Interviewer: How does an antibody grip a site where greasy helical side chains sit among glutamines, a lysine and exposed backbone? That is the problem posed by our target, a globin domain-containing protein from Cytophagales.

The target sequence: MTFHQIQLIKGSYQLVAALPAEAVGQLFYDRLFTTAPEVRPLFSRTSVPEQSRKLLATLTYVITRLDQLDSVVADVEALARRHVRYGVQEHHYDAVGQALLWTLEQGLGKAWTPEVQAAWQACYTLLSGAMLDATQRPEHLPSHTPH

The starting antibody Fv: VH: QVQLPESGPRLVKPSETLSLTCSVSGESISSTYNSWTWIRQHPGKGLEWIGNIFNGVITNYSPSLKTRLTISIDTSKNQFYLRLNSATAADTAVYYCAREGLEISSGFYIDYYTEVWGQGTTVTVSS VL: DIVMTQSPLSLPVTPGEPASISCRSSQSLLNPLRPNQLDWYLQKPGQSPQLLIYLASNRASGVPDRFSGSGSGTYFTLKISRVEAEDVGVYYCMQGNRAPLTFGQGTKVEIK

Co-folded model of the target and the binder:
Amino acid sequence: MTFHQIQLIKGSYQLVAALPAEAVGQLFYDRLFTTAPEVRPLFSRTSVPEQSRKLLATLTYVITRLDQLDSVVADVEALARRHVRYGVQEHHYDAVGQALLWTLEQGLGKAWTPEVQAAWQACYTLLSGAMLDATQRPEHLPSHTPH
Amino acid sequence: QVQLPESGPRLVKPSETLSLTCSVSGESISSTYNSWTWIRQHPGKGLEWIGNIFNGVITNYSPSLKTRLTISIDTSKNQFYLRLNSATAADTAVYYCAREGLEISSGFYIDYYTEVWGQGTTVTVSS
Amino acid sequence: DIVMTQSPLSLPVTPGEPASISCRSSQSLLNPLRPNQLDWYLQKPGQSPQLLIYLASNRASGVPDRFSGSGSGTYFTLKISRVEAEDVGVYYCMQGNRAPLTFGQGTKVEIK
Repeated sequence: MTFHQIQLIKGSYQLVAALPAEAVGQLFYDRLFTTAPEVRPLFSRTSVPEQSRKLLATLTYVITRLDQLDSVVADVEALARRHVRYGVQEHHYDAVGQALLWTLEQGLGKAWTPEVQAAWQACYTLLSGAMLDATQRPEHLPSHTPH
Repeated sequence: QVQLPESGPRLVKPSETLSLTCSVSGESISSTYNSWTWIRQHPGKGLEWIGNIFNGVITNYSPSLKTRLTISIDTSKNQFYLRLNSATAADTAVYYCAREGLEISSGFYIDYYTEVWGQGTTVTVSS
Repeated sequence: DIVMTQSPLSLPVTPGEPASISCRSSQSLLNPLRPNQLDWYLQKPGQSPQLLIYLASNRASGVPDRFSGSGSGTYFTLKISRVEAEDVGVYYCMQGNRAPLTFGQGTKVEIK
């Protein structure tokens, strides 16, 4: 991802973060479950308002560290391994990505430019790719920490 | 109390760059969520949106102008700019700068609307 | 691009009488998070435009209550309950739902 793309994501996310978390999350989960109903069993029994707050908190955590992804590698690996234990597969990440980008488009409105869309697509591709790669490494290997 | 005076050359020769400055007073241009916008009005015609910049980074340009257009901000001078390369007579217009504010309407919706307008500056593109 | 079509384009009025201007969009302006991003502006002779109505129906600060906006989706109306001489000028609707932002052609309101 380019420095400009990181700035576009951070700038656009500030606009989304001004929206009520429950409204954004409700829109996201409604879209996701309508377009990919097979993912519904993968989500917790926690209420949609709580899931929505967790979604936005997780996005904020990742987005503030986009220029320092190495600092979150262990968290990304742990998240990916939990997803495998819950039966999450590659096509589920695609469904989540499509629903997320659609939700961002609704929330950003006129701030949803082709450049912003490309930046968010690149971000999601990078994140979902890193999560998939983490699940393909043997459990016994340490993370990549050079001496 | 926010004021948005436009400034720049009133006469621009064809093929030269049309450059305008909007000086923001009464508010910081680096305020989060604001959109800083350029709008023009051709002689005897209606309003045309040119483009804007959100949060100093997200630029949004009219498709008809995109290849010639740059909108930028200088936070140290509290100013934002319009540059339109390769000017033609068709760019003759009154140019307005404006501020669109972001507010949460009814506690749940973000509103963008053009609340504050500059006085406008006439730019003529002619030999 | 979302095309905004105003009607009428010219509206001669008598002071004290009501006036109505319509604005139609080529696409729905409904958004689950930002409903009806449709604004109305007045440009008085020799002046910059000023905001009258935002989100289809909310009066901007300092706008008299004789101005009202209504509508949803693709069809919107600005009404002036009793026109005053100071209300002359060109009225524009604008959609803020999606770039590029687009204005209607304008409605010139003038005294008969």

Designer: All structures and binding effects here are computed predictions, not experimental findings. Numbering runs sequentially along each chain.

Interviewer: One variant combines heavy-chain T to S at position 59 with light-chain R to N at 34, G to T at 96 and N to S at 97. The arginine hydrogen-bonds to target G107's backbone; the others graze target G109, K110 or T113. Is association disrupted?

Designer: Yes, severely, in the prediction, and no reliable pose emerges. Losing the arginine's bond may contribute, but the replacements cannot be separated.

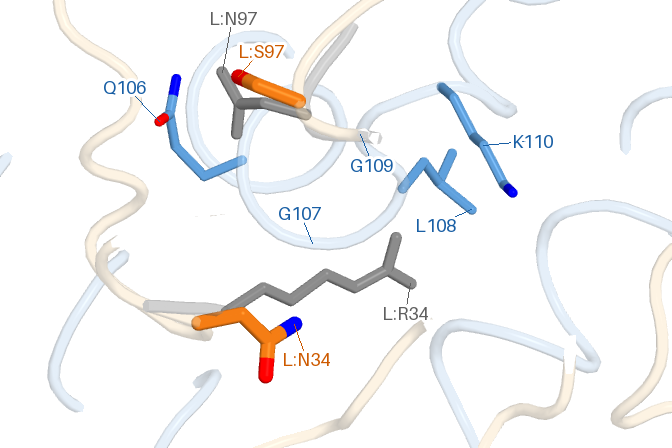
Light-chain R34N and N97S beside target Q106 to K110, with old side chains gray, new ones orange and target residues blue. Each close-up shows one of several predicted models, with close polar atoms joined by dashes; the discussion ignores those that don't recur across predictions.

Interviewer: Heavy-chain G107 brushes target P20. How would you classify G to L at position 107?

Designer: Predicted binding is decreased. The pose is uncertain, so contacts offer no explanation.

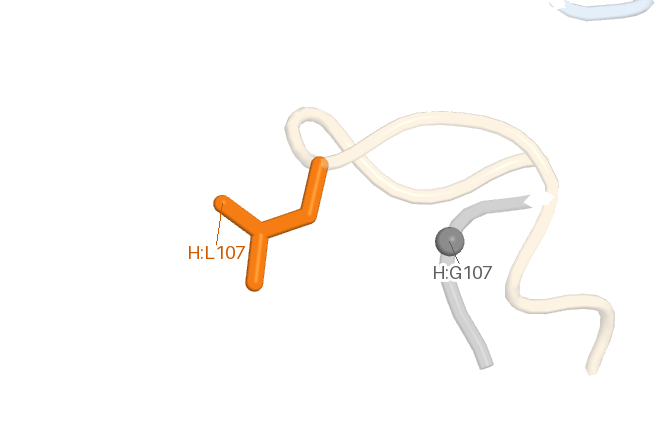
Heavy-chain G107L, laid onto the earlier design's pose.

Interviewer: Light-chain A99 grazes target K110. Would A to W at position 99 bind better or worse than the running best?

Designer: Far worse, as modelled, with no settled pose. Tryptophan may simply be too large there.

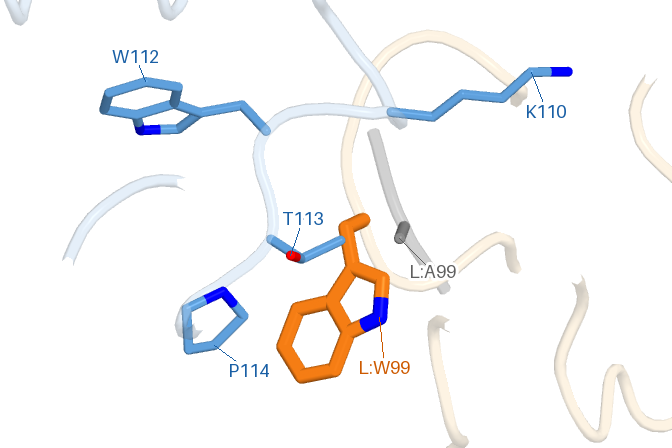
Light-chain A99W near target K110, W112, T113 and P114.

Interviewer: Take heavy-chain I to E at position 110, with light-chain N to Q at 31, L to A at 33 and G to K at 96. On the target, the isoleucine covers A18 and L19, the asparagine bonds to Q106's backbone, the leucine meets A23, L27, Q106 and G107, and the glycine skims K110. Is binding impaired?

Designer: Yes, predicted binding is greatly impaired, leaving no dependable pose. Charging one hydrophobic contact and trimming another is a plausible cause, though neither is isolated.

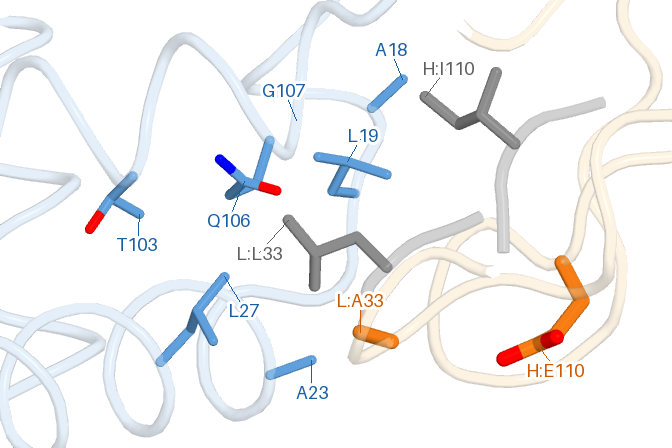
Light-chain L33A and heavy-chain I110E, laid onto the earlier pose, near target A18, L19, A23 and L27.

Interviewer: Consider heavy-chain N to L at position 55 and F to L at 108, with light-chain L to T at 33 and G to A at 96. The asparagine bonds to target Q14 and G11's backbone, while the phenylalanine rests on target P20. Does this disrupt association?

Designer: Yes, computed association is disrupted. Heavy-chain L55 meets target G11 and L15, and heavy-chain L108 meets target A23, V24 and L27. Light-chain T33 keeps target L27 and bonds to Q106, while light-chain A96 still only skims target K110. The new packing may not repay the lost hydrogen bonds.

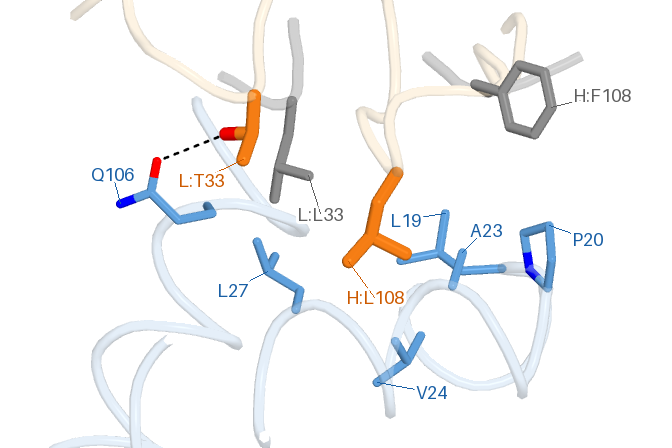
Light-chain L33T and heavy-chain F108L near target P20, A23, L27 and Q106, with the old binder laid onto the new pose.

Interviewer: Back beside target P20, what is the effect of heavy-chain G to D at position 107?

Designer: Expected binding is essentially unchanged. Aspartate makes no lasting target contact, and perhaps tolerates water exposure better than leucine. Ties are not carried forward.

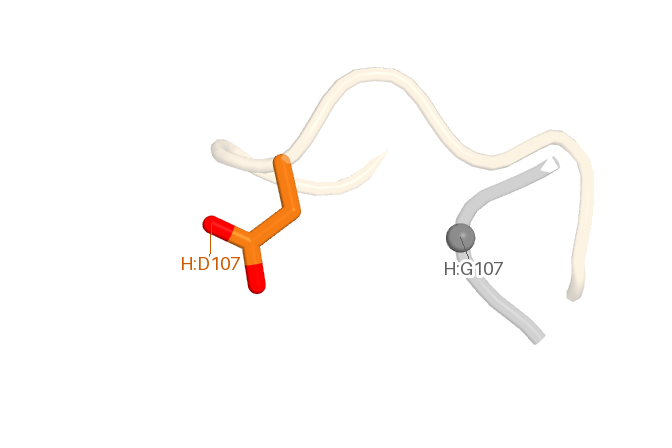
Heavy-chain G107D, with the old binder laid onto the new pose.

Interviewer: Now take heavy-chain T to A at position 32, N to R at 60 and F to I at 108, with light-chain N to Y at 31. The threonine grazes target Q14; heavy-chain N60 bonds to target K110's backbone and touches T113. The other two engage target P20 and Q106. Better or worse?

Designer: Far worse, by prediction, and without a trustworthy pose. Bulky substitutes for two hydrogen-bonding asparagines could be responsible.

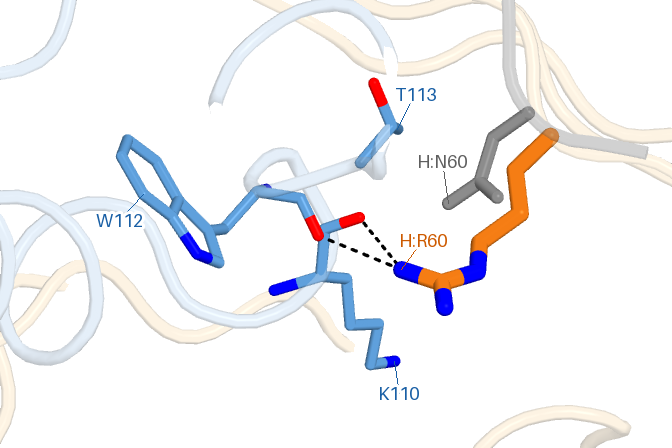
Heavy-chain N60R near target K110, W112 and T113.

Interviewer: Is binding impaired by light-chain A to L at position 99, where alanine skims target K110?

Designer: Yes, heavily, in the model, and the pose is again unresolved. Leucine and tryptophan both faring badly suggests there is little room.

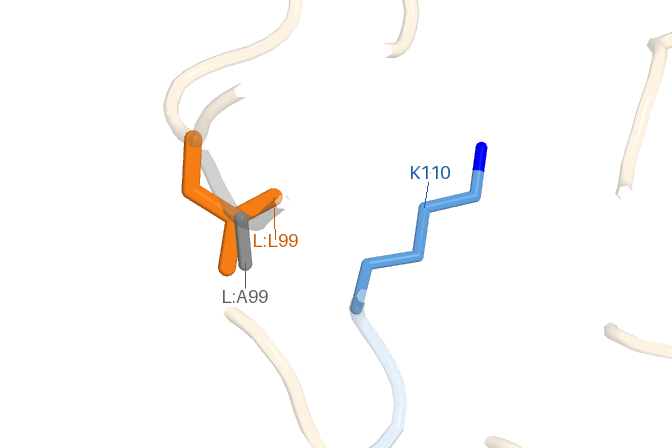
Light-chain A99L beside target K110.

Interviewer: Heavy-chain V57 leans on target Q7. Does V to A at position 57 disrupt association?

Designer: Yes, predicted association is weaker. Alanine only brushes target H4, and is probably too short to cover Q7.

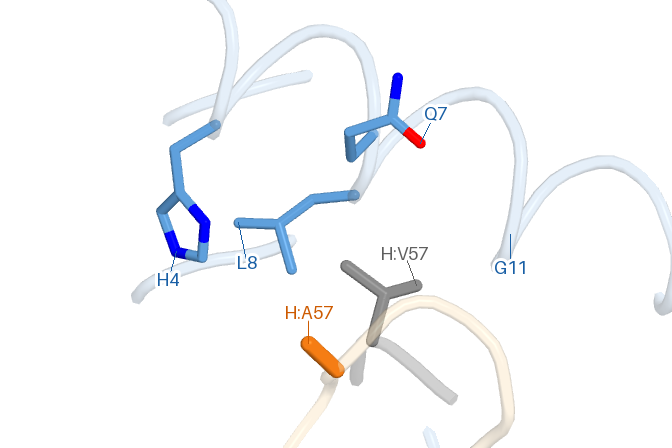
Heavy-chain V57A near target H4, Q7, L8 and G11.

Interviewer: Heavy-chain Y33 lies across target Q14, L15 and A18. How would you classify Y to E at position 33?

Designer: Computed binding is about unchanged. Glutamate just reaches target A18, so the ring's packing seems dispensable.

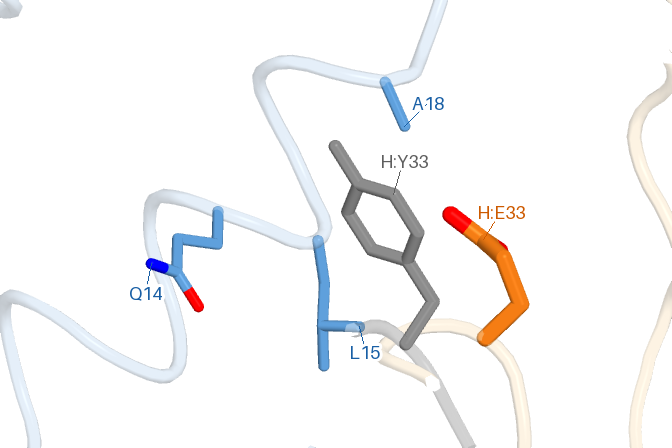
Heavy-chain Y33E near target Q14, L15 and A18.

Interviewer: Light-chain L101 sits against target K110. Would L to G at position 101 bind better or worse?

Designer: Neither; the prediction is about the same. That contact disappears, along with hydrogen bonds to target Q14 and Q106, but heavy-chain Y112 gains one to target L108's backbone, possibly compensating. The starting design remains the running best.

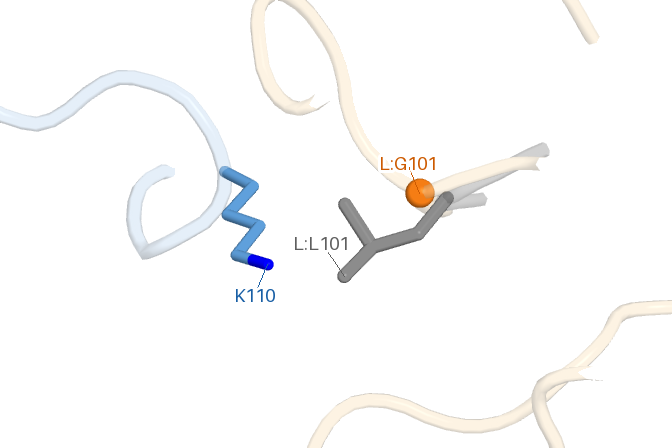
Light-chain L101G beside target K110.

Interviewer: Light-chain N36 has no persistent target contact. Is binding impaired by N to D at position 36?

Designer: Not at all; predicted binding is enhanced, making this the running best. Aspartate has no stable contact either, so the effect looks indirect, perhaps through loop rearrangement. Heavy-chain N55, I104 and Y109 gain packing on target L15, L19 and L27 respectively, while target K110 loses its salt bridge with heavy-chain E100 and its packing with heavy-chain Y112.

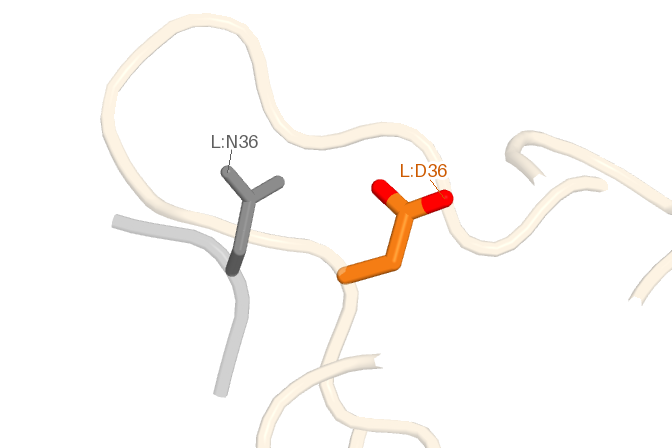
Light-chain N36D, with no target residue close enough to draw.

Interviewer: Heavy-chain F108 now rests on target A23. Does F to G at position 108 disrupt association?

Designer: No, modelled association is promoted, and the replacement is kept. Glycine lightly touches target L19, A23, L27 and G107. Heavy-chain Y109 shifts onto target G107, and light-chain L33 takes over target L27. Removing the ring may let the loop settle closer.

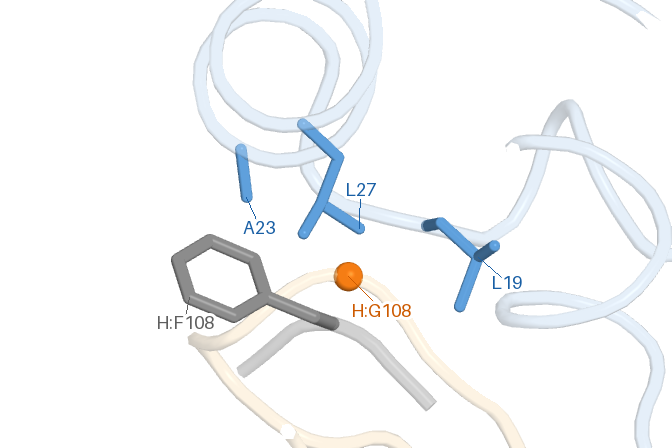
Heavy-chain F108G near target L19, A23 and L27.

Interviewer: Consider heavy-chain S to K at position 106, G to T at 107 and I to L at 110, with light-chain L to Y at 101. The first two skim the target around A23. The isoleucine covers target L15 and L19 and bonds backbone to backbone with target G107; the leucine meets target K110. What is the effect?

Designer: Predicted binding is increased, and all four carry forward. Each new residue keeps its predecessor's contacts, so these do not explain the gain, and no single replacement earns the credit.

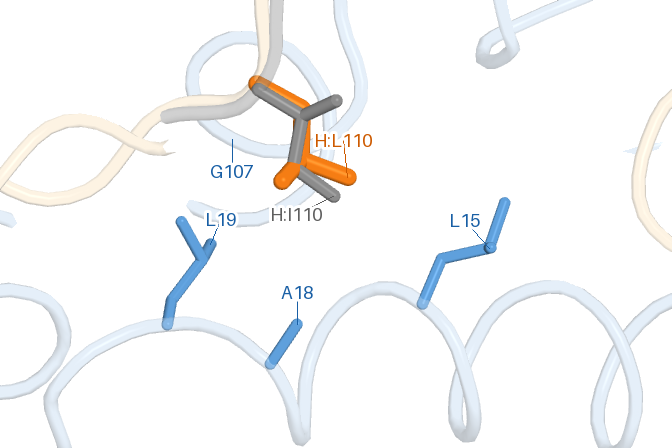
Heavy-chain I110L near target L15, A18, L19 and G107.

Interviewer: Heavy-chain Y109 lies on target G107. Would Y to L at position 109 bind better or worse than the running best?

Designer: Worse, as computed. Leucine meets target Q106 instead, and neighbouring contacts rearrange. A flat ring may better suit the exposed backbone at a glycine.

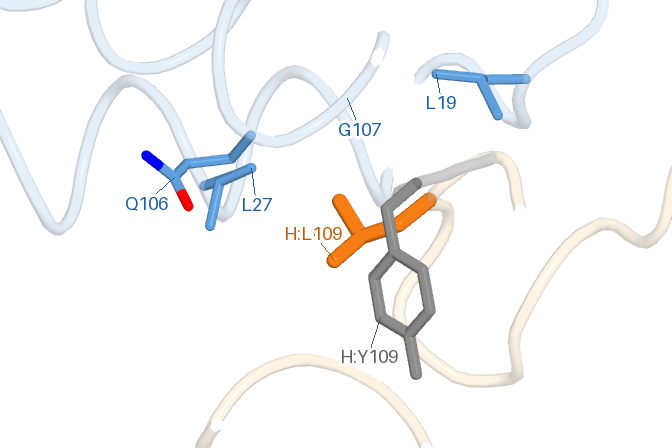
Heavy-chain Y109L near target L19, L27, Q106 and G107.

Interviewer: Heavy-chain F54 presses against target K110 and A111. Is binding impaired by F to M at position 54?

Designer: No, it is predicted to be preserved. Methionine covers the same residues, suggesting that nonpolar bulk suffices. Phenylalanine stays.

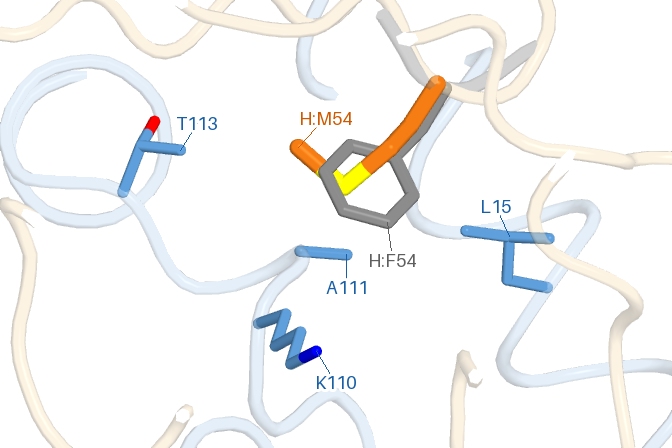
Heavy-chain F54M near target L15, K110, A111 and T113.

Interviewer: Which design is best overall?

Designer: The one carrying light-chain D36 and Y101 with heavy-chain K106, T107, G108 and L110. It is predicted to bind far better than the start, with a confidently modelled interface.

Its sequence: VH: QVQLPESGPRLVKPSETLSLTCSVSGESISSTYNSWTWIRQHPGKGLEWIGNIFNGVITNYSPSLKTRLTISIDTSKNQFYLRLNSATAADTAVYYCAREGLEISKTGYLDYYTEVWGQGTTVTVSS VL: DIVMTQSPLSLPVTPGEPASISCRSSQSLLNPLRPDQLDWYLQKPGQSPQLLIYLASNRASGVPDRFSGSGSGTYFTLKISRVEAEDVGVYYCMQGNRAPYTFGQGTKVEIK

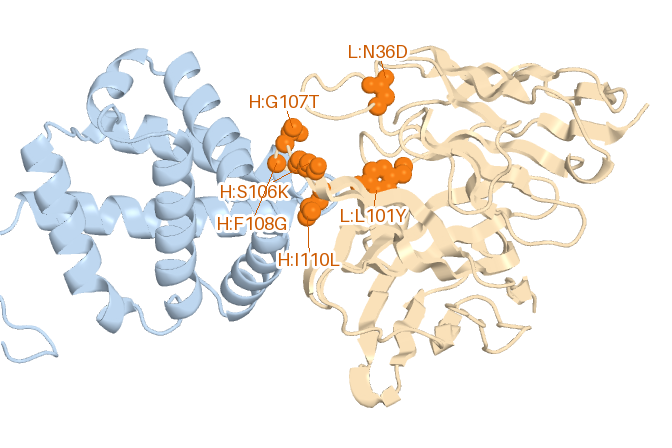
The whole final complex, target pale blue and binder pale orange, with side chains that differ from the start as orange spheres.

Interviewer: So what does this target want from a binder?

Designer: The predictions favor nonpolar cover for its helices: heavy-chain L110 on target L15 and L19, light-chain L33 on target L27 and W102, and heavy-chain V57 and I58 on target Q7, S12 and V116. Along the target's loop, they favor a ring at heavy-chain 109 over target G107, and accept phenylalanine or methionine at heavy-chain 54 against target K110. Hydrogen bonds to target backbone come from heavy-chain N55, light-chain R34 and the backbone of heavy-chain L110, while a salt bridge to target K110 appears optional.

They also favor glycine at heavy-chain 108 and aspartate at light-chain 36, though neither makes much direct contact. They disfavor bulk at light-chain 99, leucine at heavy-chain 107 or 109, and shortening heavy-chain V57.